Biochemist: The target is the head-to-tail stopper from unclassified Caudoviricetes: MIETTRKCDGSCGDTSPHDSHLTDAGEAAYSISPALFDSVPVTIAAICWLGGAGAATGVINWILQNGGTATWEEGHVVPVPETVSKDSLLNTPIYETEGLYIQTLEGRMKASPGDWIIRGTEGEFYPCKPSVFERKYKNHVPQEIKEKS

The starting minibinder is: GPPRWRILSVEPFTDPKTGYEYAELRLRRVDDPGDEQTRYVPFSRMDQLRANRDTPITEADLEILERFRRRPQ

Predicted structure:
Amino acid sequence: MIETTRKCDGSCGDTSPHDSHLTDAGEAAYSISPALFDSVPVTIAAICWLGGAGAATGVINWILQNGGTATWEEGHVVPVPETVSKDSLLNTPIYETEGLYIQTLEGRMKASPGDWIIRGTEGEFYPCKPSVFERKYKNHVPQEIKEKS
Amino acid sequence: GPPRWRILSVEPFTDPKTGYEYAELRLRRVDDPGDEQTRYVPFSRMDQLRANRDTPITEADLEILERFRRRPQ
Repeated sequence: MIETTRKCDGSCGDTSPHDSHLTDAGEAAYSISPALFDSVPVTIAAICWLGGAGAATGVINWILQNGGTATWEEGHVVPVPETVSKDSLLNTPIYETEGLYIQTLEGRMKASPGDWIIRGTEGEFYPCKPSVFERKYKNHVPQEIKEKS
Repeated sequence: GPPRWRILSVEPFTDPKTGYEYAELRLRRVDDPGDEQTRYVPFSRMDQLRANRDTPITEADLEILERFRRRPQ
């Protein structure tokens, strides 16, 4: 994505020579150009859940203390629901792996062992795969701790 | 009766914000071939869906799959 900061400074409203000024390709019209902006860096809190009920309890307590909801489920066989007809492709049980289930604005989402649990800037909780997390975040370095420059 | 859907494709879909994977189902209604839809269900069902591509799926079955993306309360 390209960010721009250029703004029309109002000189384009003058009907004198710069209105007749031709540049690339003979374009002499009143010019409105996009401005460039940088995004503000965002600091979030996150915990990597390595799996297991014990670590899940710690993450769940953190979520509960901050207004969220989550539960942990061990791995289990998902039975065929009684309402599924014999001819349904769902008429075979599957195995569901261990998960930490987090209530998000888009519904309950399952985190797998190794996933990061993020508290976003709006206070919302959601899981994030480690590969994506490592591309988007690094440890926060408070200003007073930085090395002398 | 309730709609039945023919599976046109089952492909992985990855949410770029989180890396979370889904099974992307492209569906066509059996009794209305002009009605095509895309649904997102848990990635854990990929093998089951691909193995059963020729089996039409009902709206009730889709609701079950979509519920398992989220744990019901």

Structural biologist: All structures and binding effects here are predictions from modelled interfaces, not measurements.

Biochemist: Is binding preserved with the binder replacements p.Ser44Lys and p.Gln48Leu?

Structural biologist: No, predicted binding is reduced. In the binder's first helix, Ser44 grazes target Ile94 and Glu96, while Gln48 hydrogen-bonds to the backbone of target Leu89 and Thr92. Leucine cannot make those bonds, and the variant has no reliable placement.

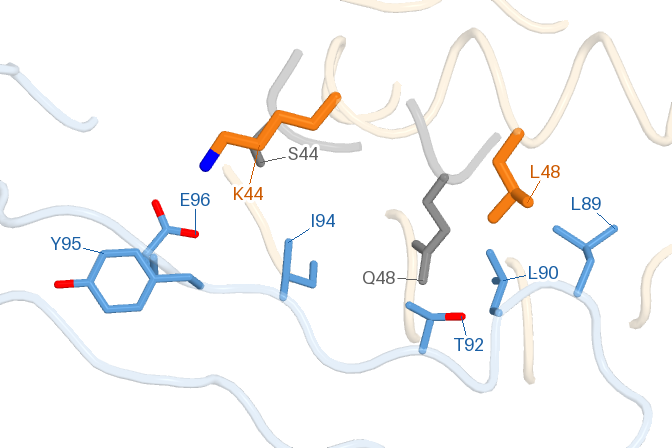
p.Ser44Lys and p.Gln48Leu near target Leu89, Thr92, Ile94 and Glu96, with old side chains gray, new ones orange and target residues blue. These views use one predicted model apiece and draw its polar contacts as dashes; the text goes by what most predictions agree on, which may be fewer bonds.

Biochemist: Assess whether p.Arg45Tyr with p.Gln48Leu damages binding.

Structural biologist: It does; modelled binding suffers. Arg45, in the same helix, rests against target Ile94. An aromatic ring could suit that hydrophobic neighbour, but Gln48's bonds are again forfeited and no clear pose emerges.

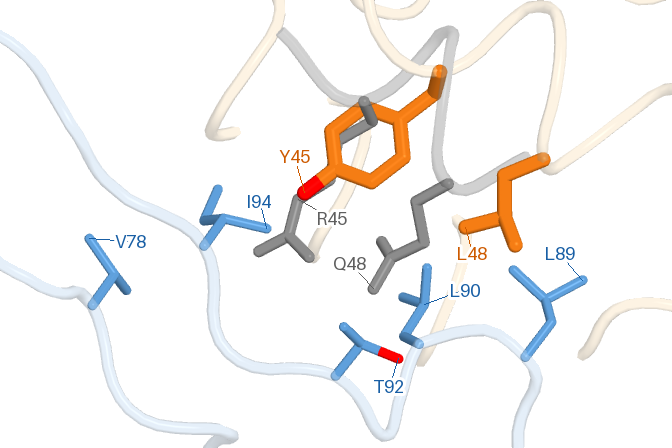
p.Arg45Tyr and p.Gln48Leu beside target Leu89, Leu90 and Ile94.

Biochemist: Do p.Tyr20Arg, p.Asn52Val and p.Asp61Glu together improve binding?

Structural biologist: No, they bring a large predicted regression. Tyr20, on the binder's second strand, contacts target Met109, Lys110, Pro127 and Lys129. Asn52 meets target Leu89, and Asp61 hydrogen-bonds to target Ser88. With all three changed, the docking becomes uncertain.

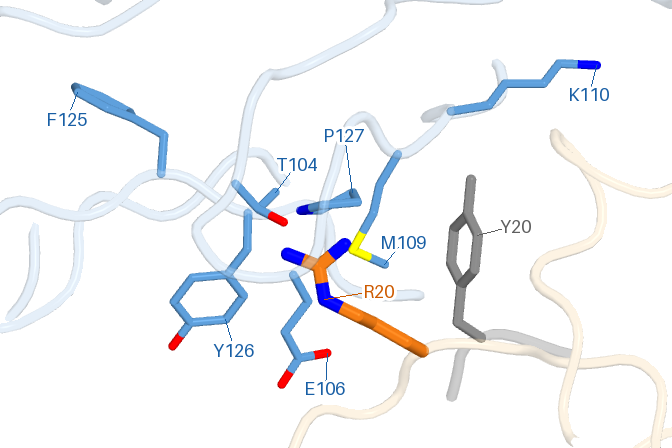
p.Tyr20Arg overlaid on the parent's pose, near target Met109, Lys110 and Pro127.

Biochemist: Is the variant with p.Lys17Ile, p.Asn52Glu and p.Phe68Tyr the better binder?

Structural biologist: No, it is predicted far worse, with no settled pose. The binder's loop residue Lys17 lies against target Tyr126, while Phe68 has no consistent partner. Putting a charge at 52, beside target Leu89, may be costly.

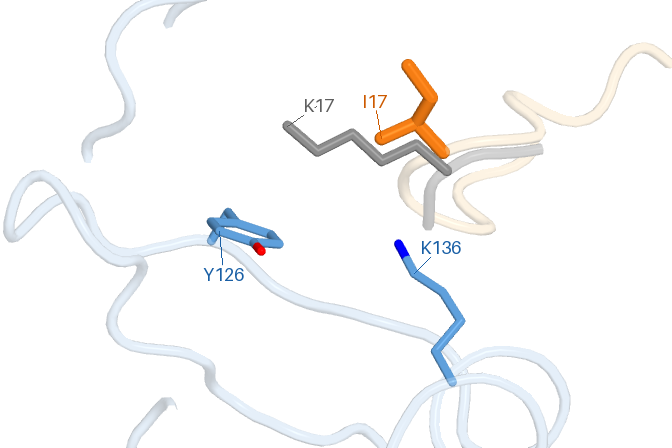
p.Lys17Ile overlaid on the parent's pose, near target Tyr126 and Lys136.

Biochemist: Would p.Lys17Arg with p.Arg45Tyr be preferred over the parent?

Structural biologist: No, the parent is expected to bind better. Arginine keeps the charge near target Tyr126, and tyrosine offers a ring to target Ile94. Both look reasonable, but no dependable pose explains the loss.

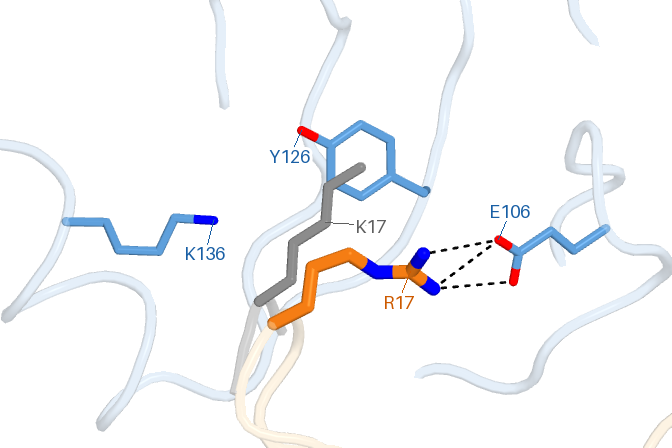
p.Lys17Arg near target Glu106, Tyr126 and Lys136.

Biochemist: Is binding preserved in the next step, p.Arg45Glu with p.Leu65Phe?

Structural biologist: No, computed binding falls. The charge reverses beside target Ile94, and a bulkier ring replaces the second-helix leucine touching target Leu90. Either could hurt; the new contacts are unresolved.

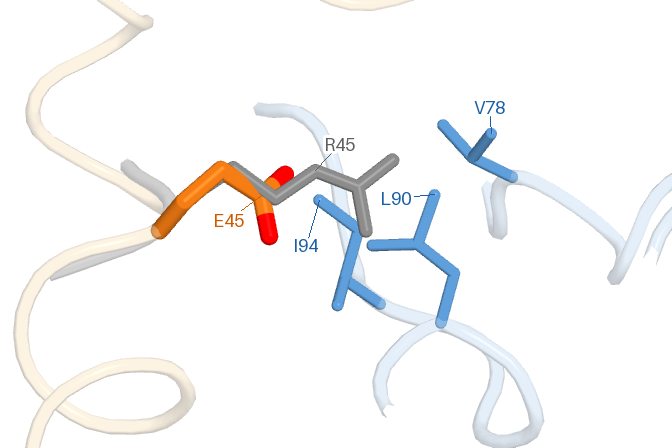
p.Arg45Glu overlaid on the parent's pose, near target Leu90 and Ile94.

Biochemist: Assess whether p.Arg45Leu with p.Gln48Met damages binding.

Structural biologist: It does, severely, in the prediction. Both side chains are hydrophobic, like target Leu90 and Ile94, yet the binder finds no convincing position. Matching hydrophobicity alone seems insufficient.

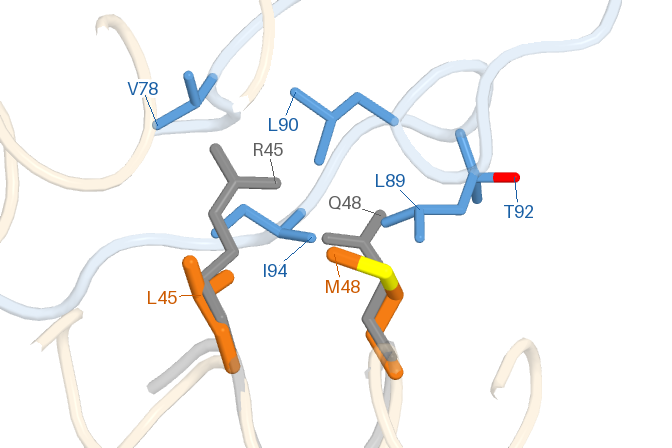
p.Arg45Leu and p.Gln48Met overlaid on the parent's pose, near target Leu89, Leu90 and Ile94.

Biochemist: Does p.Arg45Ala with p.Gln48Arg represent an improvement?

Structural biologist: No, a predicted regression, without a trustworthy pose. Alanine offers target Ile94 little surface, and arginine brings charge beside target Leu89 and Leu90; either might contribute.

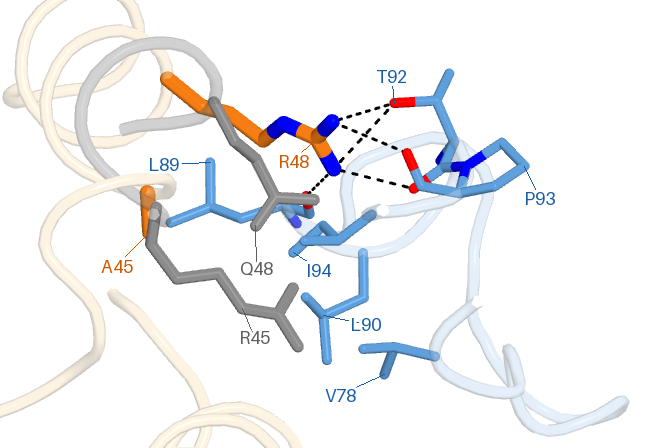
p.Arg45Ala and p.Gln48Arg near target Leu89, Leu90 and Ile94.

Biochemist: Is the variant with p.Asn52Met and p.Arg71Gln the better binder?

Structural biologist: No, it is predicted worse. Glutamine removes a like-charge pairing between binder Arg71 and target Arg108, and methionine could suit target Leu89. The placement is doubtful, however, and the old contacts don't explain the decline.

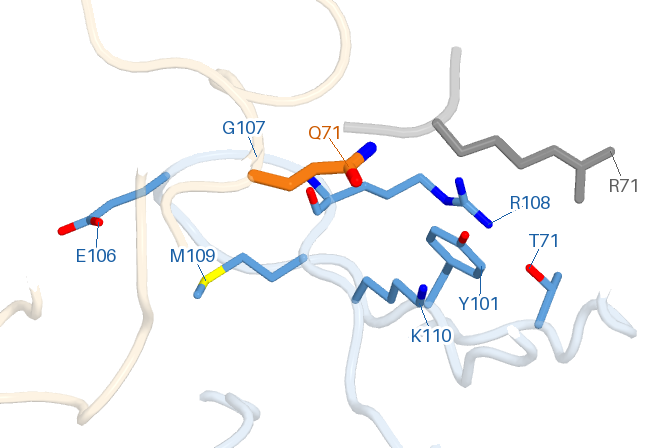
p.Arg71Gln overlaid on the parent's pose, near target Glu106 and Arg108.

Biochemist: Would p.Tyr22Glu with p.Gln73Tyr be preferred?

Structural biologist: No, the prediction favors the parent. Binder Tyr22 only brushes target Met109, and the terminal Gln73 has no lasting contact. Such peripheral contacts say little about why the pose becomes unreliable.

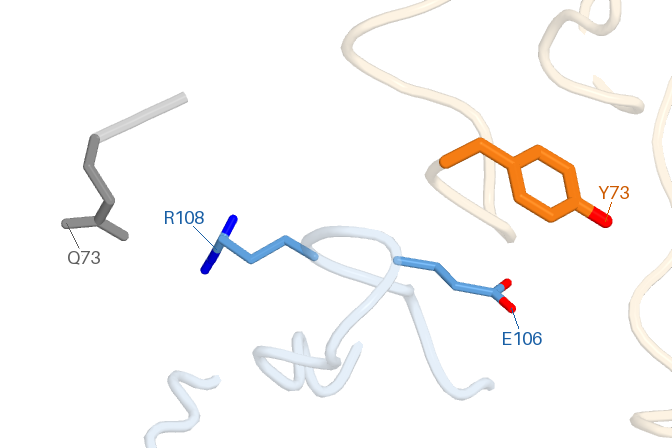
p.Gln73Tyr overlaid on the parent's pose, near target Glu106 and Arg108.

Biochemist: Is binding preserved with p.Tyr20Arg, p.Arg45Tyr and p.Ala60Glu?

Structural biologist: Preserved and improved, by prediction, so this becomes the parent. The pose shifts. Arg20 keeps the contact with target Met109 and donates hydrogen bonds to the backbone of target Glu106 and Arg108. Tyr45 lies on target Ile94, and Glu60 just reaches target Thr83.

Binder Lys17 and Thr18 leave target Tyr126. In exchange, binder Glu21 forms a salt bridge with target Lys129, Ser44 hydrogen-bonds to target Glu96, and Gln48 reaches target Ile94. Arg20 and Tyr45 each appear in earlier losing variants, so the combination probably matters.

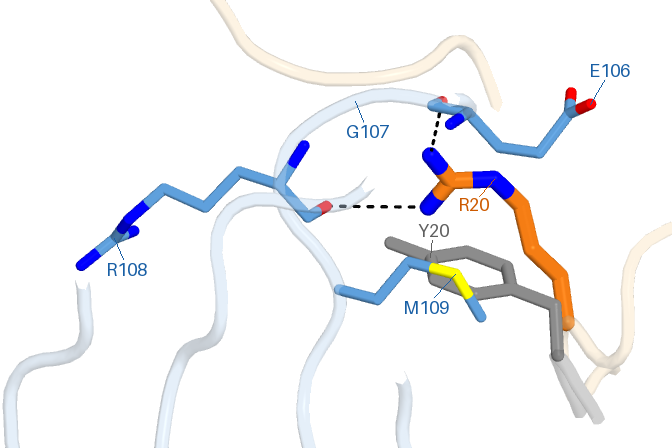
p.Tyr20Arg near target Glu106, Arg108 and Met109, with the old binder overlaid on the new pose.

Biochemist: Assess whether p.Tyr45Leu with p.Asn52Met damages this parent's binding.

Structural biologist: It does; predicted binding suffers greatly and the pose is unclear. Leucine may cover target Ile94 less well than the ring, or methionine may fit poorly against target Leu89.

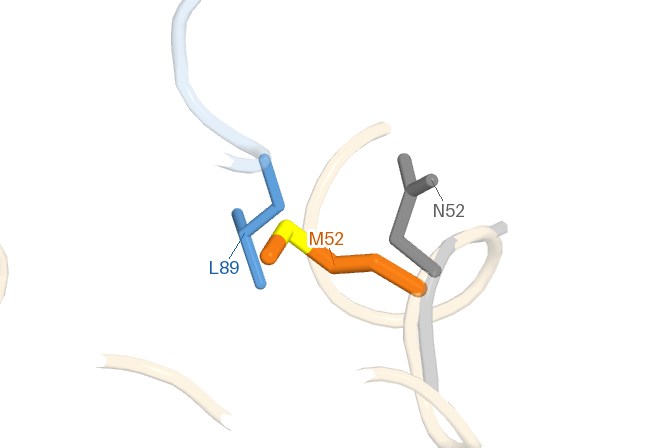
p.Asn52Met overlaid on the parent's pose, beside target Leu89.

Biochemist: Does p.Arg20Tyr with p.Asn52Ala represent an improvement?

Structural biologist: No, a steep computed regression, with no credible docking. Tyrosine belongs to the original pose and probably cannot reproduce arginine's bonds to the target backbone. Alanine also trims the side chain meeting target Leu89.

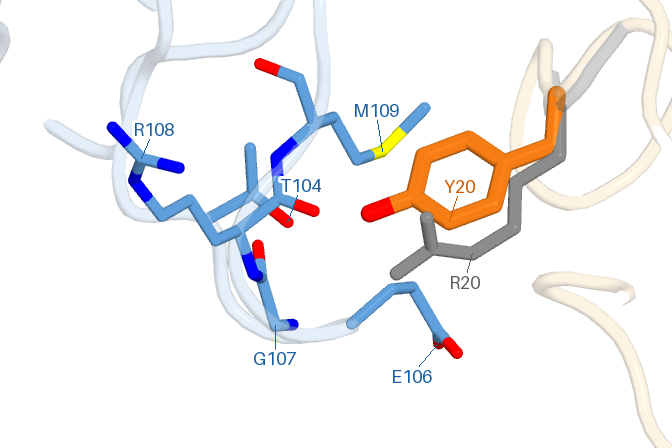
p.Arg20Tyr overlaid on the parent's pose, near target Glu106, Arg108 and Met109.

Biochemist: Is the variant with p.Ser44Lys and p.Pro56Ile the better binder?

Structural biologist: Yes, it is predicted better and becomes the parent. Where serine hydrogen-bonded to target Glu96, lysine makes a salt bridge and lays its long chain against target Ile94. Ile56, like the proline, only skims target Leu89, which binder Thr55 stops touching. Lysine is the likelier contributor, though in the first step it accompanies a loss, with a different parent and partner replacement.

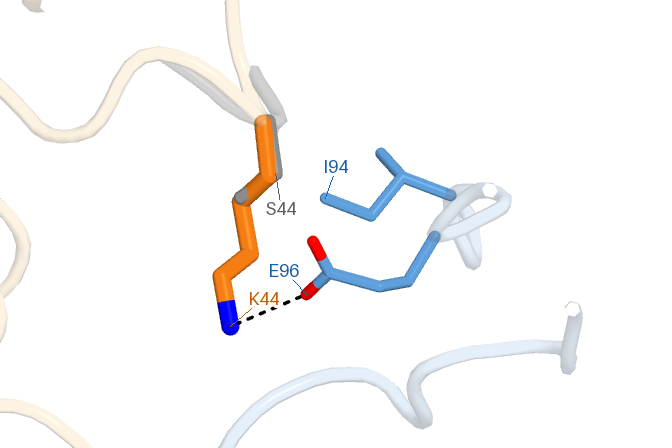
p.Ser44Lys beside target Ile94 and Glu96.

Biochemist: Would p.Gln48Met with p.Ile64Tyr be preferred?

Structural biologist: No, the parent is expected to bind far better. Met48 keeps target Ile94 but trades Leu90 for Leu89 and loses the hydrogen bond to target Thr92. In the second helix, Tyr64 meets target Pro81 and Leu90 instead of Thr83 and Val84. Either rearrangement could spoil the fit.

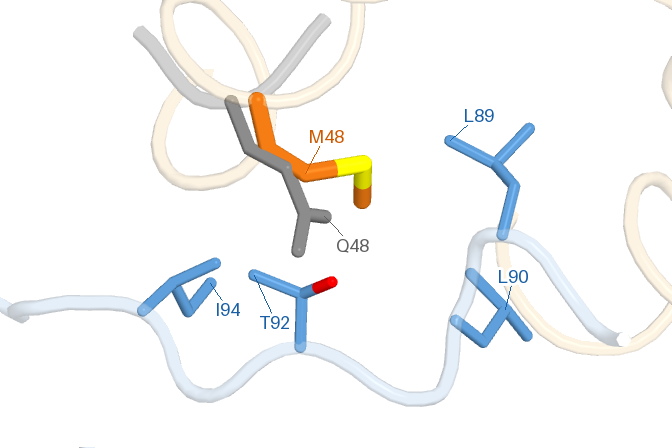
p.Gln48Met among target Leu89, Leu90, Thr92 and Ile94.

Biochemist: Is binding preserved with p.Glu21Ala and p.Arg67Ser?

Structural biologist: No, predicted binding drops sharply and the pose becomes uncertain. Binder Arg67 has no regular target partner, so losing Glu21's salt bridge to target Lys129 is the more plausible cause.

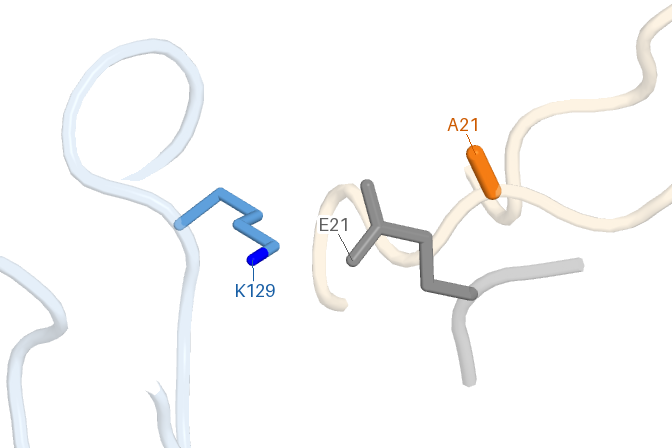
p.Glu21Ala near target Lys129.

Biochemist: Assess whether p.Gln48Leu with p.Phe68Leu damages binding.

Structural biologist: It doesn't; predicted binding improves, and both are kept. Leu48 gives up the bond to target Thr92 but retains target Leu90 and Ile94, while Leu68 touches target Pro81 more lightly than phenylalanine did. Leu48 appears in losing variants of the starting design; perhaps the shifted pose, which brings position 48 against Ile94, suits it better.

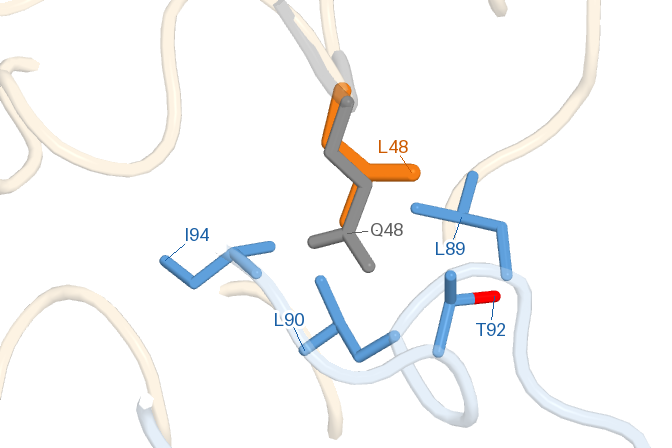
p.Gln48Leu among target Leu89, Leu90, Thr92 and Ile94.

Biochemist: Which design is best overall?

Structural biologist: That one, predicted far better than the start and with a confident interface. It carries p.Tyr20Arg, p.Ser44Lys, p.Arg45Tyr, p.Gln48Leu, p.Pro56Ile, p.Ala60Glu and p.Phe68Leu: GPPRWRILSVEPFTDPKTGREYAELRLRRVDDPGDEQTRYVPFKYMDLLRANRDTIITEEDLEILERLRRRPQ

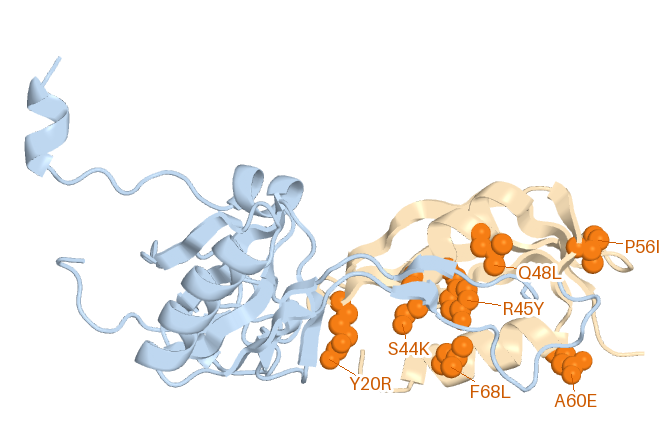
The final complex, with the target pale blue, the binder pale orange and side chains differing from the start as orange spheres.

Biochemist: What does this target want from a binder?

Structural biologist: The predictions favor covering target Leu89, Leu90 and Ile94 with an aromatic at binder position 45 and aliphatic side chains at 48, 57 and 65, while Ile64 meets target Thr83 and Val84. Polar partners complete the interface: binder Arg20 for the backbone of target Glu106 and Arg108, Glu21 for target Lys129, Lys44 for target Glu96, and Asp61 for target Ser88.

They disfavor variants that remove the Arg20 or Glu21 interactions, replace Asn52, put leucine at 45 or methionine at 48, or enlarge 64 or 65. No replacement appears alone, so these preferences are inferences, and they seem to depend on the pose and the accompanying changes.